# A helical minibinder on a bacterial DUF7716 protein

The binder covered a largely acidic surface of a bacterial DUF7716 domain-containing protein, where aspartates and glutamates lay among exposed aromatic rings and prolines. All structures here were computed, so each effect on binding is a prediction and not a measurement.

Target sequence: MKLRDVLLKSEELDENDVVFAMKPWSLETEAKVVSFAPGDFVPRFLQDDLFEYFLEAPLIADIRSQITDEGGDPEEVLRILLYYAENDAFLQR

Starting binder: MVEELKRLTEETIERERARFLELKAEAARSGLPEEEKERALDRIEAAFRDHAAYLTEKWEATDSEEEKKMIKRLILLVLRKASKILRQ

Predicted starting complex, target first:
Amino acid sequence: MKLRDVLLKSEELDENDVVFAMKPWSLETEAKVVSFAPGDFVPRFLQDDLFEYFLEAPLIADIRSQITDEGGDPEEVLRILLYYAENDAFLQR
Amino acid sequence: MVEELKRLTEETIERERARFLELKAEAARSGLPEEEKERALDRIEAAFRDHAAYLTEKWEATDSEEEKKMIKRLILLVLRKASKILRQ
């Protein structure tokens, strides 16, 4: 599954879902969705050499909502999510 | 209560980041046996795991759905920061 597709359908993600993506990160890279049940502290394949922690679903939803409220289009949301995952910071608009 | 948990979480993240940076500096300066490096990384990971467990206990203890939501976000923040720090 491509990272672009996961992020475009991010409203379908559960609050316990975490997105992992294959480095180097781009919207065309492979992505996985892993659910962390309440009480789980250690994900079974966290830190896979190929797949790294991208962003968790609640954070994706918050960023999407914020940028959409500011008038950003879906493609802009994707760029901002990618930048945020890489830098822990918002891309300047 | 959630504000205090947020503060403690940020403190844990920054403390363990500093420990990781110290480990990298020591390894670069003098080299460390692989076993010593692994033990230091294990201690850092354990600190993150223990804090996530602490937050989970608070998550279980509250009746407030709003507090549960906010604490869950802190647990995920710990997971994300631990992942980013330990992969450097």
């Amino acid at each position: 599954m491509k990272l672009r597709d996961v992020l475009l359908k991010s409203e379908e993600l559960d609050e316990n879902d975490v997105v992992f993506a294959m480095k180097p990160w781009s919207l065309e890279t492979e992505a996985k969705v892993v659910s962390f049940a309440p009480g789980d502290f250690v994900p079974r394949f966290l830190q896979d050499d190929l797949f790294e922690y991208f962003l968790e679903a609640p954070l994706i939803a918050d960023i999407r909502s914020q940028i959409t409220d500011e008038g950003g289009d879906p493609e802009e949301v994707l760029r901002i999510l990618l930048y945020y995952a890489e830098n822990d910071a918002f891309l300047q608009r | 209560m959630v504000e205090e948990l947020k503060r403690l979480t940020e403190e844990t993240i920054e403390r363990e980041r500093a420990r990781f940076l110290e480990l990298k500096a020591e390894a670069a300066r003098s080299g460390l046996p692989e076993e010593e490096k692994e033990r230091a990384l294990d201690r850092i990971e354990a600190a993150f795991r223990d804090h996530a467990a602490y937050l989970t206990e608070k998550w279980e203890a509250t009746d407030s759905e709003e507090e549960k939501k906010m604490i869950k976000r802190l647990i995920l923040l710990v997971l994300r920061k631990a992942s980013k720090i330990l992969r450097q």

The binder's third helix made most of the starting contacts, lying across target Tyr53 and Pro58 and pairing basic side chains with target Glu52, Glu56, Asp62 and Asp88. Its second helix met the target loop that carries Pro38.

## Along the third helix

The first variant was Lys84Val. In the starting binder, Lys84 formed a salt bridge with target Asp88 and a hydrogen bond to the backbone of target Ala85. Predicted binding was reduced, and the start remained the running best. Valine still touched Asp88 but could offer it no charge, so the lost polar interactions were the likely cost.

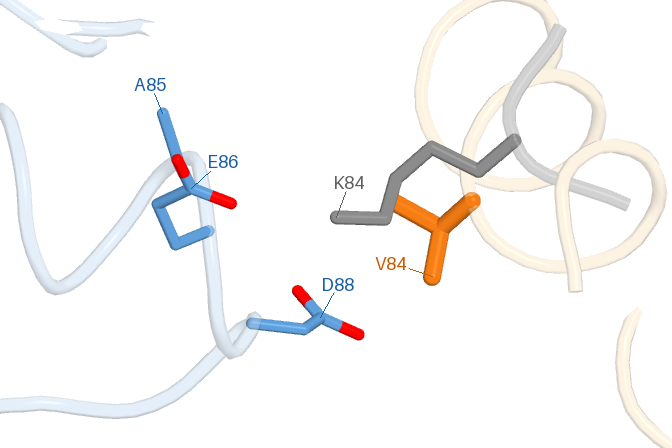
Lys84Val near target Ala85 and Asp88, with the old side chain in gray, the new one in orange and target residues in blue. Dashes in these pictures mark polar contacts in a single prediction; only those that persist from model to model count as bonds in the text.

Leu86Glu replaced a leucine that had no consistent contact with the target. The mutation was predicted to destabilize the complex and was dropped. The glutamate only grazed target Gln47, so the contacts explain little, although extra negative charge may be unwelcome near an acidic partner.

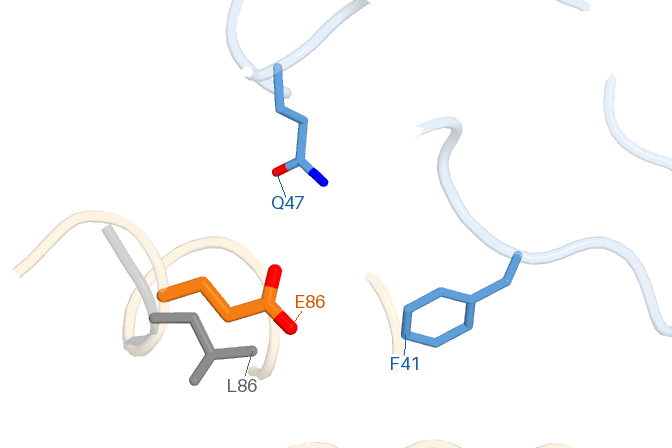
Leu86Glu with target Phe41 and Gln47.

Leu76Phe changed a side chain that rested against target Glu56 and Pro58. Predicted binding improved, and this variant became the running best. The phenylalanine kept those neighbors and also reached target Asn16 and Val18, which suggests that the broad ring filled space the leucine had left open.

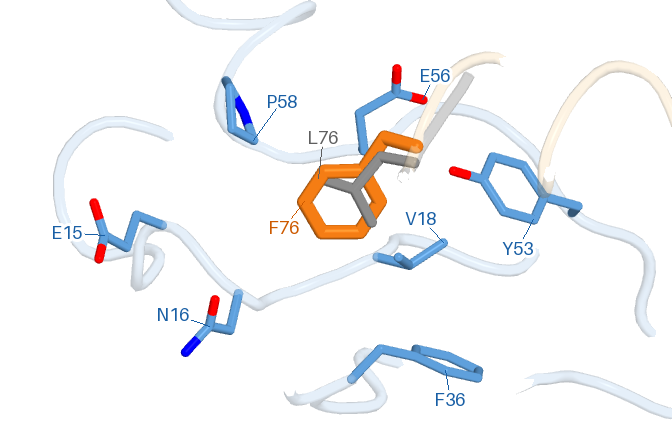
Leu76Phe among target Asn16, Val18, Glu56 and Pro58.

With Phe76 in place came Arg87Lys. The arginine made a salt bridge to target Glu52 and a hydrogen bond to the backbone of target Asp49. Predicted binding was essentially unchanged, so Arg87 stayed. Lysine lay against Glu52 without those polar interactions, implying that they were worth little at this end of the helix.

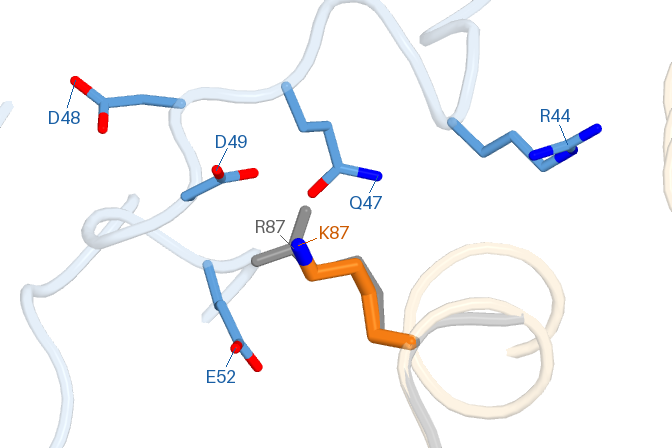
Arg87Lys beside target Asp49 and Glu52.

Arg80His altered a residue that lay on target Tyr53 and formed salt bridges with target Glu56 and Asp88. Predicted binding was greatly reduced, and the variant was discarded. Histidine kept the tyrosine contact but not the salt bridges, and binder Ser83 and Lys84 lost contacts nearby. A short, mostly neutral side chain probably could not span the two carboxylates.

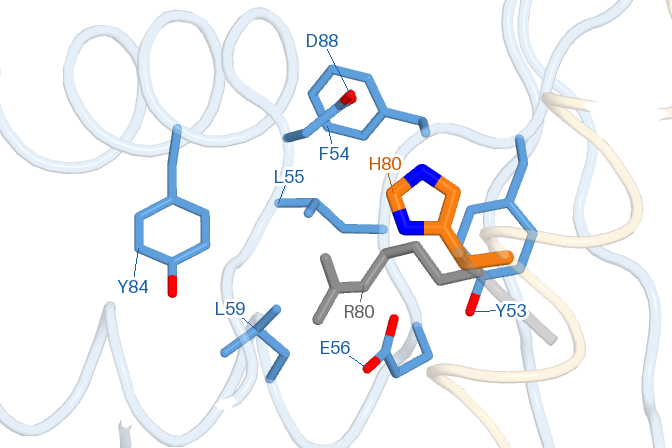
Arg80His with target Tyr53, Glu56 and Asp88.

Phe76Tyr added a hydroxyl to the ring seated among target Asn16, Val18, Glu56 and Pro58. This was predicted to destabilize the complex, and Phe76 was retained. Tyrosine formed hydrogen bonds to Asn16 and to the backbone of target Phe36, but no longer touched Pro58. The new bonds may not have repaid the lost packing and the cost of stripping water from the hydroxyl.

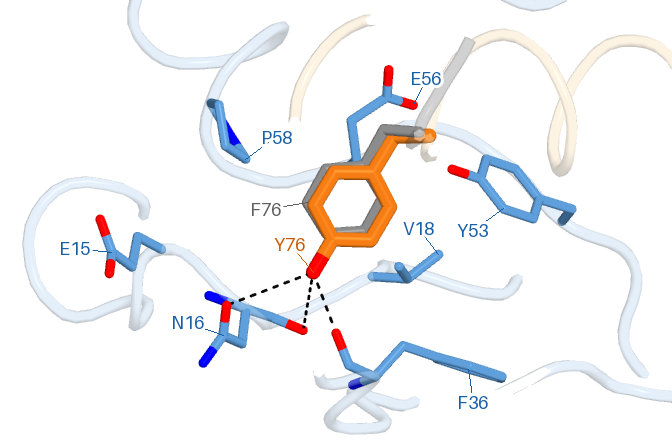
Phe76Tyr among target Asn16, Val18, Phe36 and Pro58.

Arg80Glu reversed the charge of the residue touching target Tyr53, Glu56 and Asp88. Predicted binding was reduced relative to the running best. The binder shifted on the target, and of those partners the glutamate kept only Tyr53. Repulsion between acids was a likely cause, and a new salt bridge from binder Lys69 to target Asp62 apparently did not compensate.

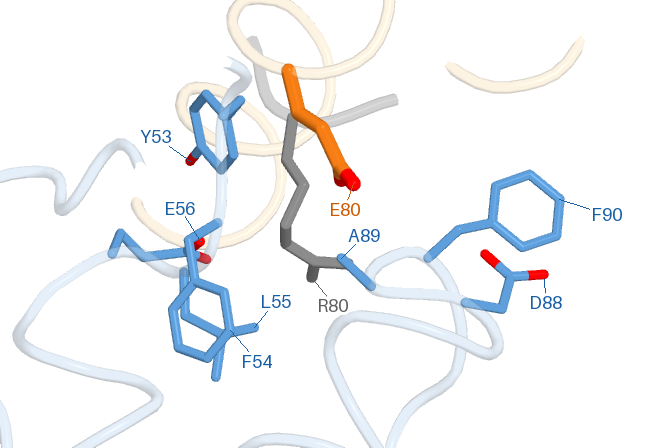
Arg80Glu near target Tyr53, Glu56 and Asp88.

## The second helix and the target's Phe41 loop

Arg49Tyr was made on the second helix, where the arginine leaned against target Phe41. It left predicted binding about the same and was not carried forward. Tyrosine kept the Phe41 contact, touched target Pro43 and hydrogen-bonded to its backbone. The contacts do not explain why these additions brought no benefit.

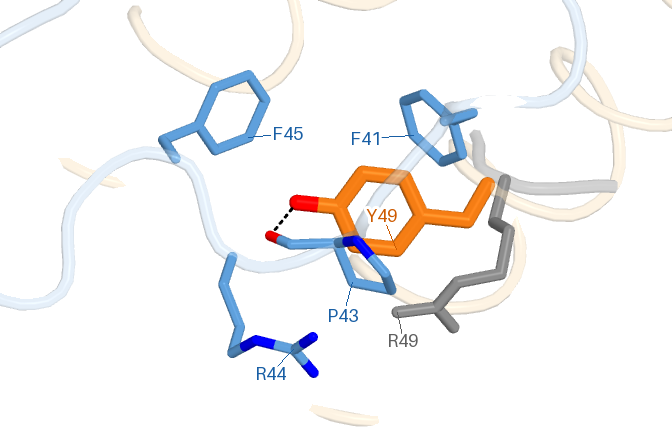
Arg49Tyr against target Phe41 and Pro43.

## The target's acidic patches

Arg80Lys preserved the positive charge at the position that engaged target Tyr53, Glu56 and Asp88. The substitution was predicted to destabilize the complex, so arginine stayed. Lysine held on to Tyr53 and Asp88 but lost Glu56, and the salt bridge from binder Arg73 to target Asp62 also disappeared. Charge alone seemed insufficient, probably because arginine's broad guanidinium group can engage neighboring carboxylates more readily than a single amine can.

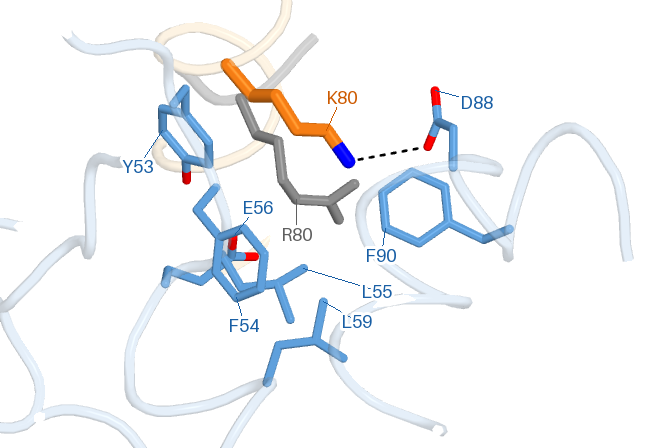
Arg80Lys with target Tyr53, Glu56 and Asp88.

Arg87Gln removed the charge from the residue linked to target Glu52 and the Asp49 backbone. There was no appreciable change in predicted binding, and the running best stood. Glutamine touched Glu52 and found a hydrogen bond to target Gln47, consistent with a position that did not depend on its salt bridge.

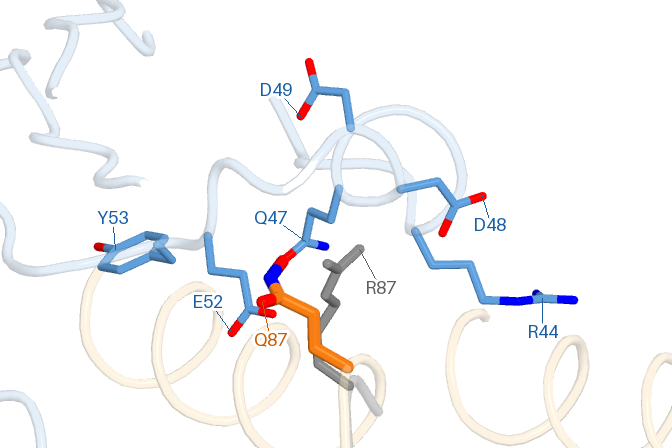
Arg87Gln beside target Gln47, Asp49 and Glu52.

Next came Leu86Asp, at a leucine that in the running best lay against target Arg44. Predicted binding was reduced, and leucine was kept. Aspartate made no lasting contact with the target, even with that arginine. As with glutamate here, the negative charge may have been unfavorable, and aspartate is also a poor helix former.

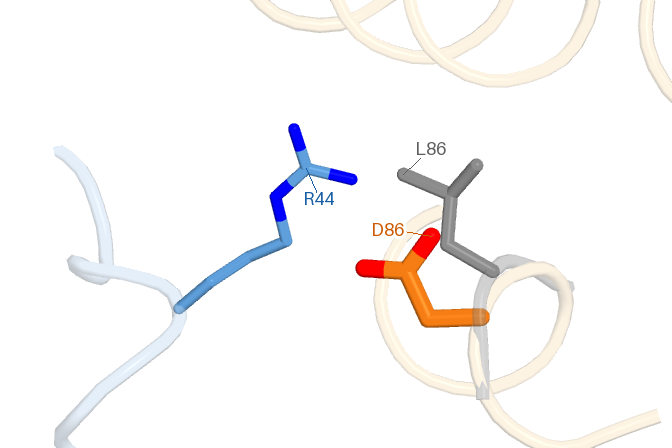
Leu86Asp near target Arg44.

Arg73Lys exchanged the basic residue paired with target Asp62. Predicted binding held steady, and the mutation was not adopted. Lysine formed the same salt bridge, so either long, positive side chain appeared adequate for this simple pairing.

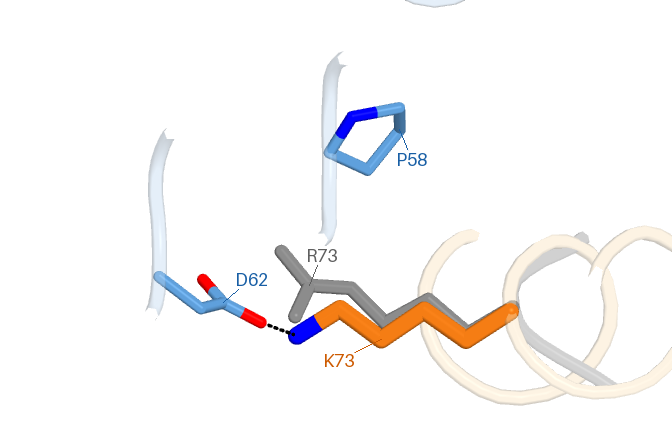
Arg73Lys with target Pro58 and Asp62.

Lys84Arg changed a lysine that, in the running best, only hydrogen-bonded to the backbone of target Ala85. The mutation was predicted to stabilize the complex, making Leu76Phe/Lys84Arg the running best. Arginine lay against target Trp25, formed a salt bridge with Asp88 and hydrogen-bonded to the target backbone at Tyr53, Phe54 and Ala85. Its flat guanidinium group, which donates hydrogen bonds in several directions, probably suited this cluster of carbonyl oxygens.

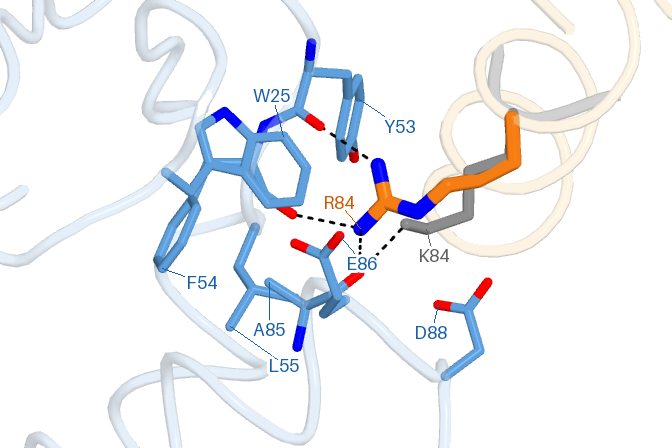
Lys84Arg among target Trp25, Tyr53, Phe54, Ala85 and Asp88.

## Around target Pro58 and Tyr53

Phe76Leu restored the original residue in the Arg84 background, replacing the ring that touched target Asn16, Val18, Glu56 and Pro58. Predicted binding was reduced, and Phe76 stayed. Leucine kept Glu56 and Pro58, and its backbone hydrogen-bonded to target Tyr53, but it fell short of Asn16 and Val18. This supported the idea that the ring's extra reach mattered.

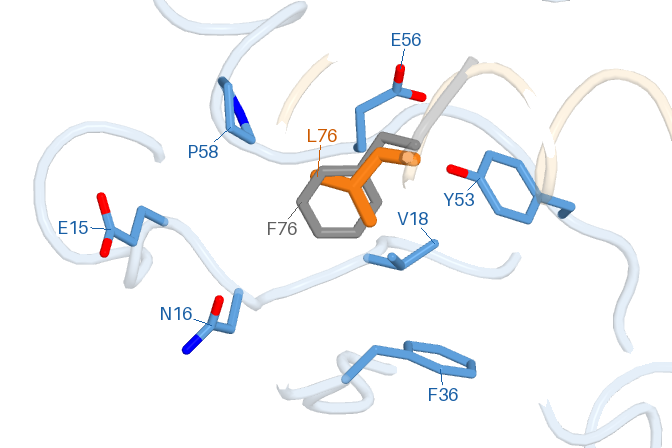
Phe76Leu among target Asn16, Val18, Tyr53, Glu56 and Pro58.

Arg80Tyr put an aromatic ring in place of the arginine that rested on target Tyr53 and bridged Glu56 and Asp88. It was predicted to destabilize the complex severely and was rejected. Tyrosine touched target Phe20 and Tyr53, but the salt bridges were gone and the binder moved, separating its Glu38 and Glu45 from target Arg44. Arg80 therefore seemed to help position the whole binder.

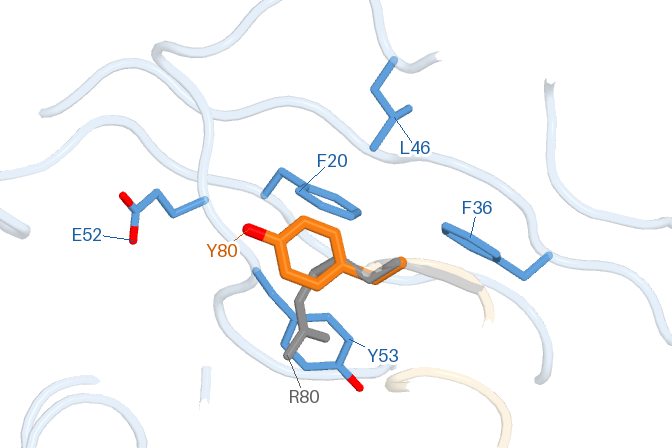
Arg80Tyr near target Phe20 and Tyr53, with the old binder superimposed on the new pose.

Phe76Tyr was then tried alongside Arg84, with the phenylalanine again contacting target Asn16, Val18, Glu56 and Pro58. Predicted binding was reduced here too, leaving the running best in place. Tyrosine hydrogen-bonded to the target backbone at Asn16 and Phe36 and once more lost Pro58. The repeat suggested a local preference for a nonpolar ring, whichever basic residue occupied binder position 84.

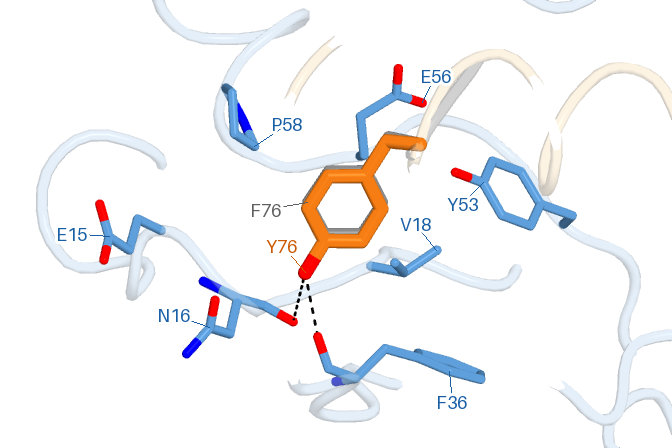
Phe76Tyr with target Asn16, Phe36, Glu56 and Pro58.

## The C-terminal end of the third helix

Arg87Thr shortened the side chain that reached target Glu52 and the Asp49 backbone. Predicted binding was much as before, and Arg87 remained. Threonine only brushed Glu52, a further sign that the arginine's interactions added little net energy, perhaps because water competed for them.

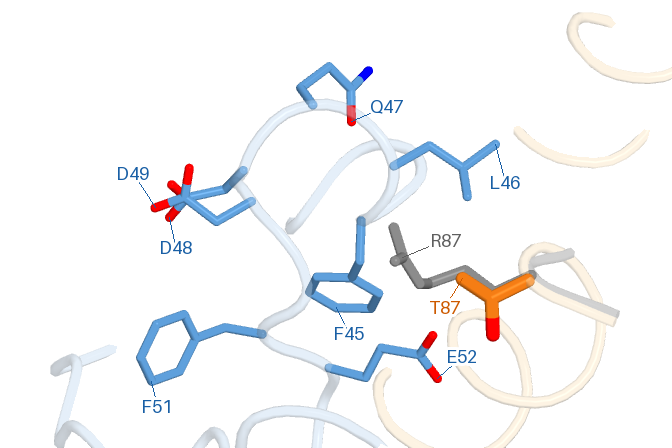
Arg87Thr near target Gln47, Asp49 and Glu52.

Arg84Leu placed a nonpolar residue where arginine engaged target Trp25, Asp88 and the backbone of Tyr53, Phe54 and Ala85. The variant had reduced predicted binding and was set aside. Leucine merely touched Asp88, while binder Arg87 left target Glu52 and came close to the like charge of target Lys23. As with valine earlier, the likely problem was a side chain unable to donate hydrogen bonds at an oxygen-rich site.

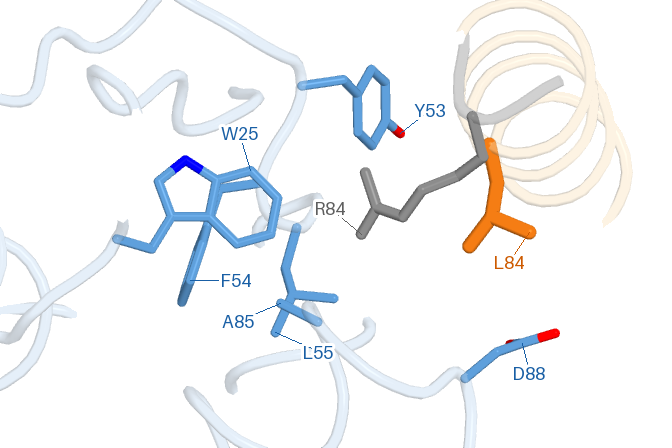
Arg84Leu with target Trp25, Ala85 and Asp88.

## Beside target Pro38

Ile75Met changed a residue in only glancing contact with target Pro38. It was predicted to destabilize the complex, so isoleucine was retained. Methionine sat more fully against Pro38, and binder Leu79 gained contacts with target Val42 and Tyr53. These contacts do not account for the result, though immobilizing a more flexible side chain may have carried a cost.

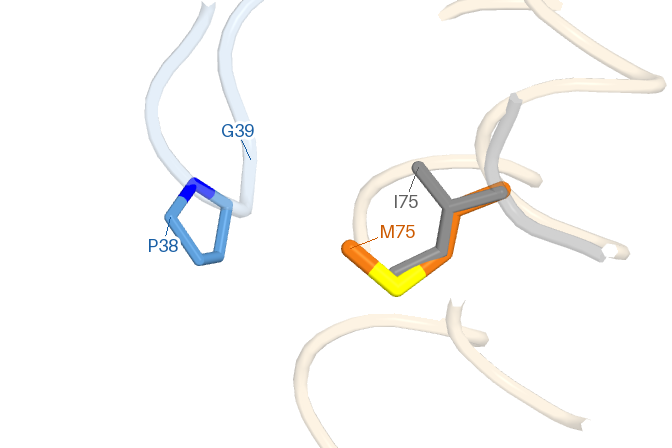
Ile75Met beside target Pro38 and Gly39.

## The whole interface

The best design overall was Leu76Phe/Lys84Arg. Its predicted binding was greatly improved over the start, and its interface was modelled with confidence.

Final binder: MVEELKRLTEETIERERARFLELKAEAARSGLPEEEKERALDRIEAAFRDHAAYLTEKWEATDSEEEKKMIKRLIFLVLRKASRILRQ

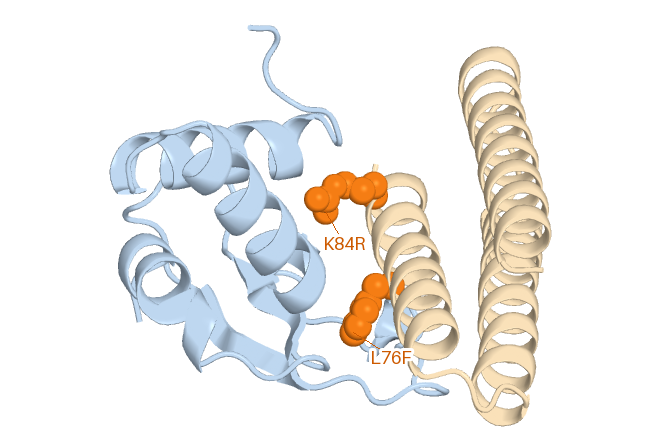
The final complex, with the target in pale blue, the binder in pale orange and the side chains from Leu76Phe/Lys84Arg as orange spheres.

The predictions favored a binder anchored by positions 76, 80 and 84, on successive turns of the third helix. Position 76 called for a large nonpolar ring spanning target Asn16, Val18, Glu56 and Pro58, with phenylalanine preferred over leucine and tyrosine. Position 80 called for arginine, lying on target Tyr53 and bridging Glu56 and Asp88, and even lysine fell short. Position 84 also favored arginine, which could meet target Trp25, Asp88 and the nearby backbone carbonyls together.

Other binder positions were more tolerant: 87 accepted lysine, glutamine or threonine, 73 accepted lysine, and 49 accepted tyrosine. In the final model the second helix also covered target Pro38 and Phe41 and paired acidic residues with target Arg44, though most of those binder positions were never varied.

The predictions argued against replacing binder Arg80, above all with histidine or tyrosine, and against aliphatic residues at 84, acids at 86 and methionine at 75. Extra contacts alone did not ensure better predicted binding. The gains came where a side chain appeared to match both the shape and the polarity of its site.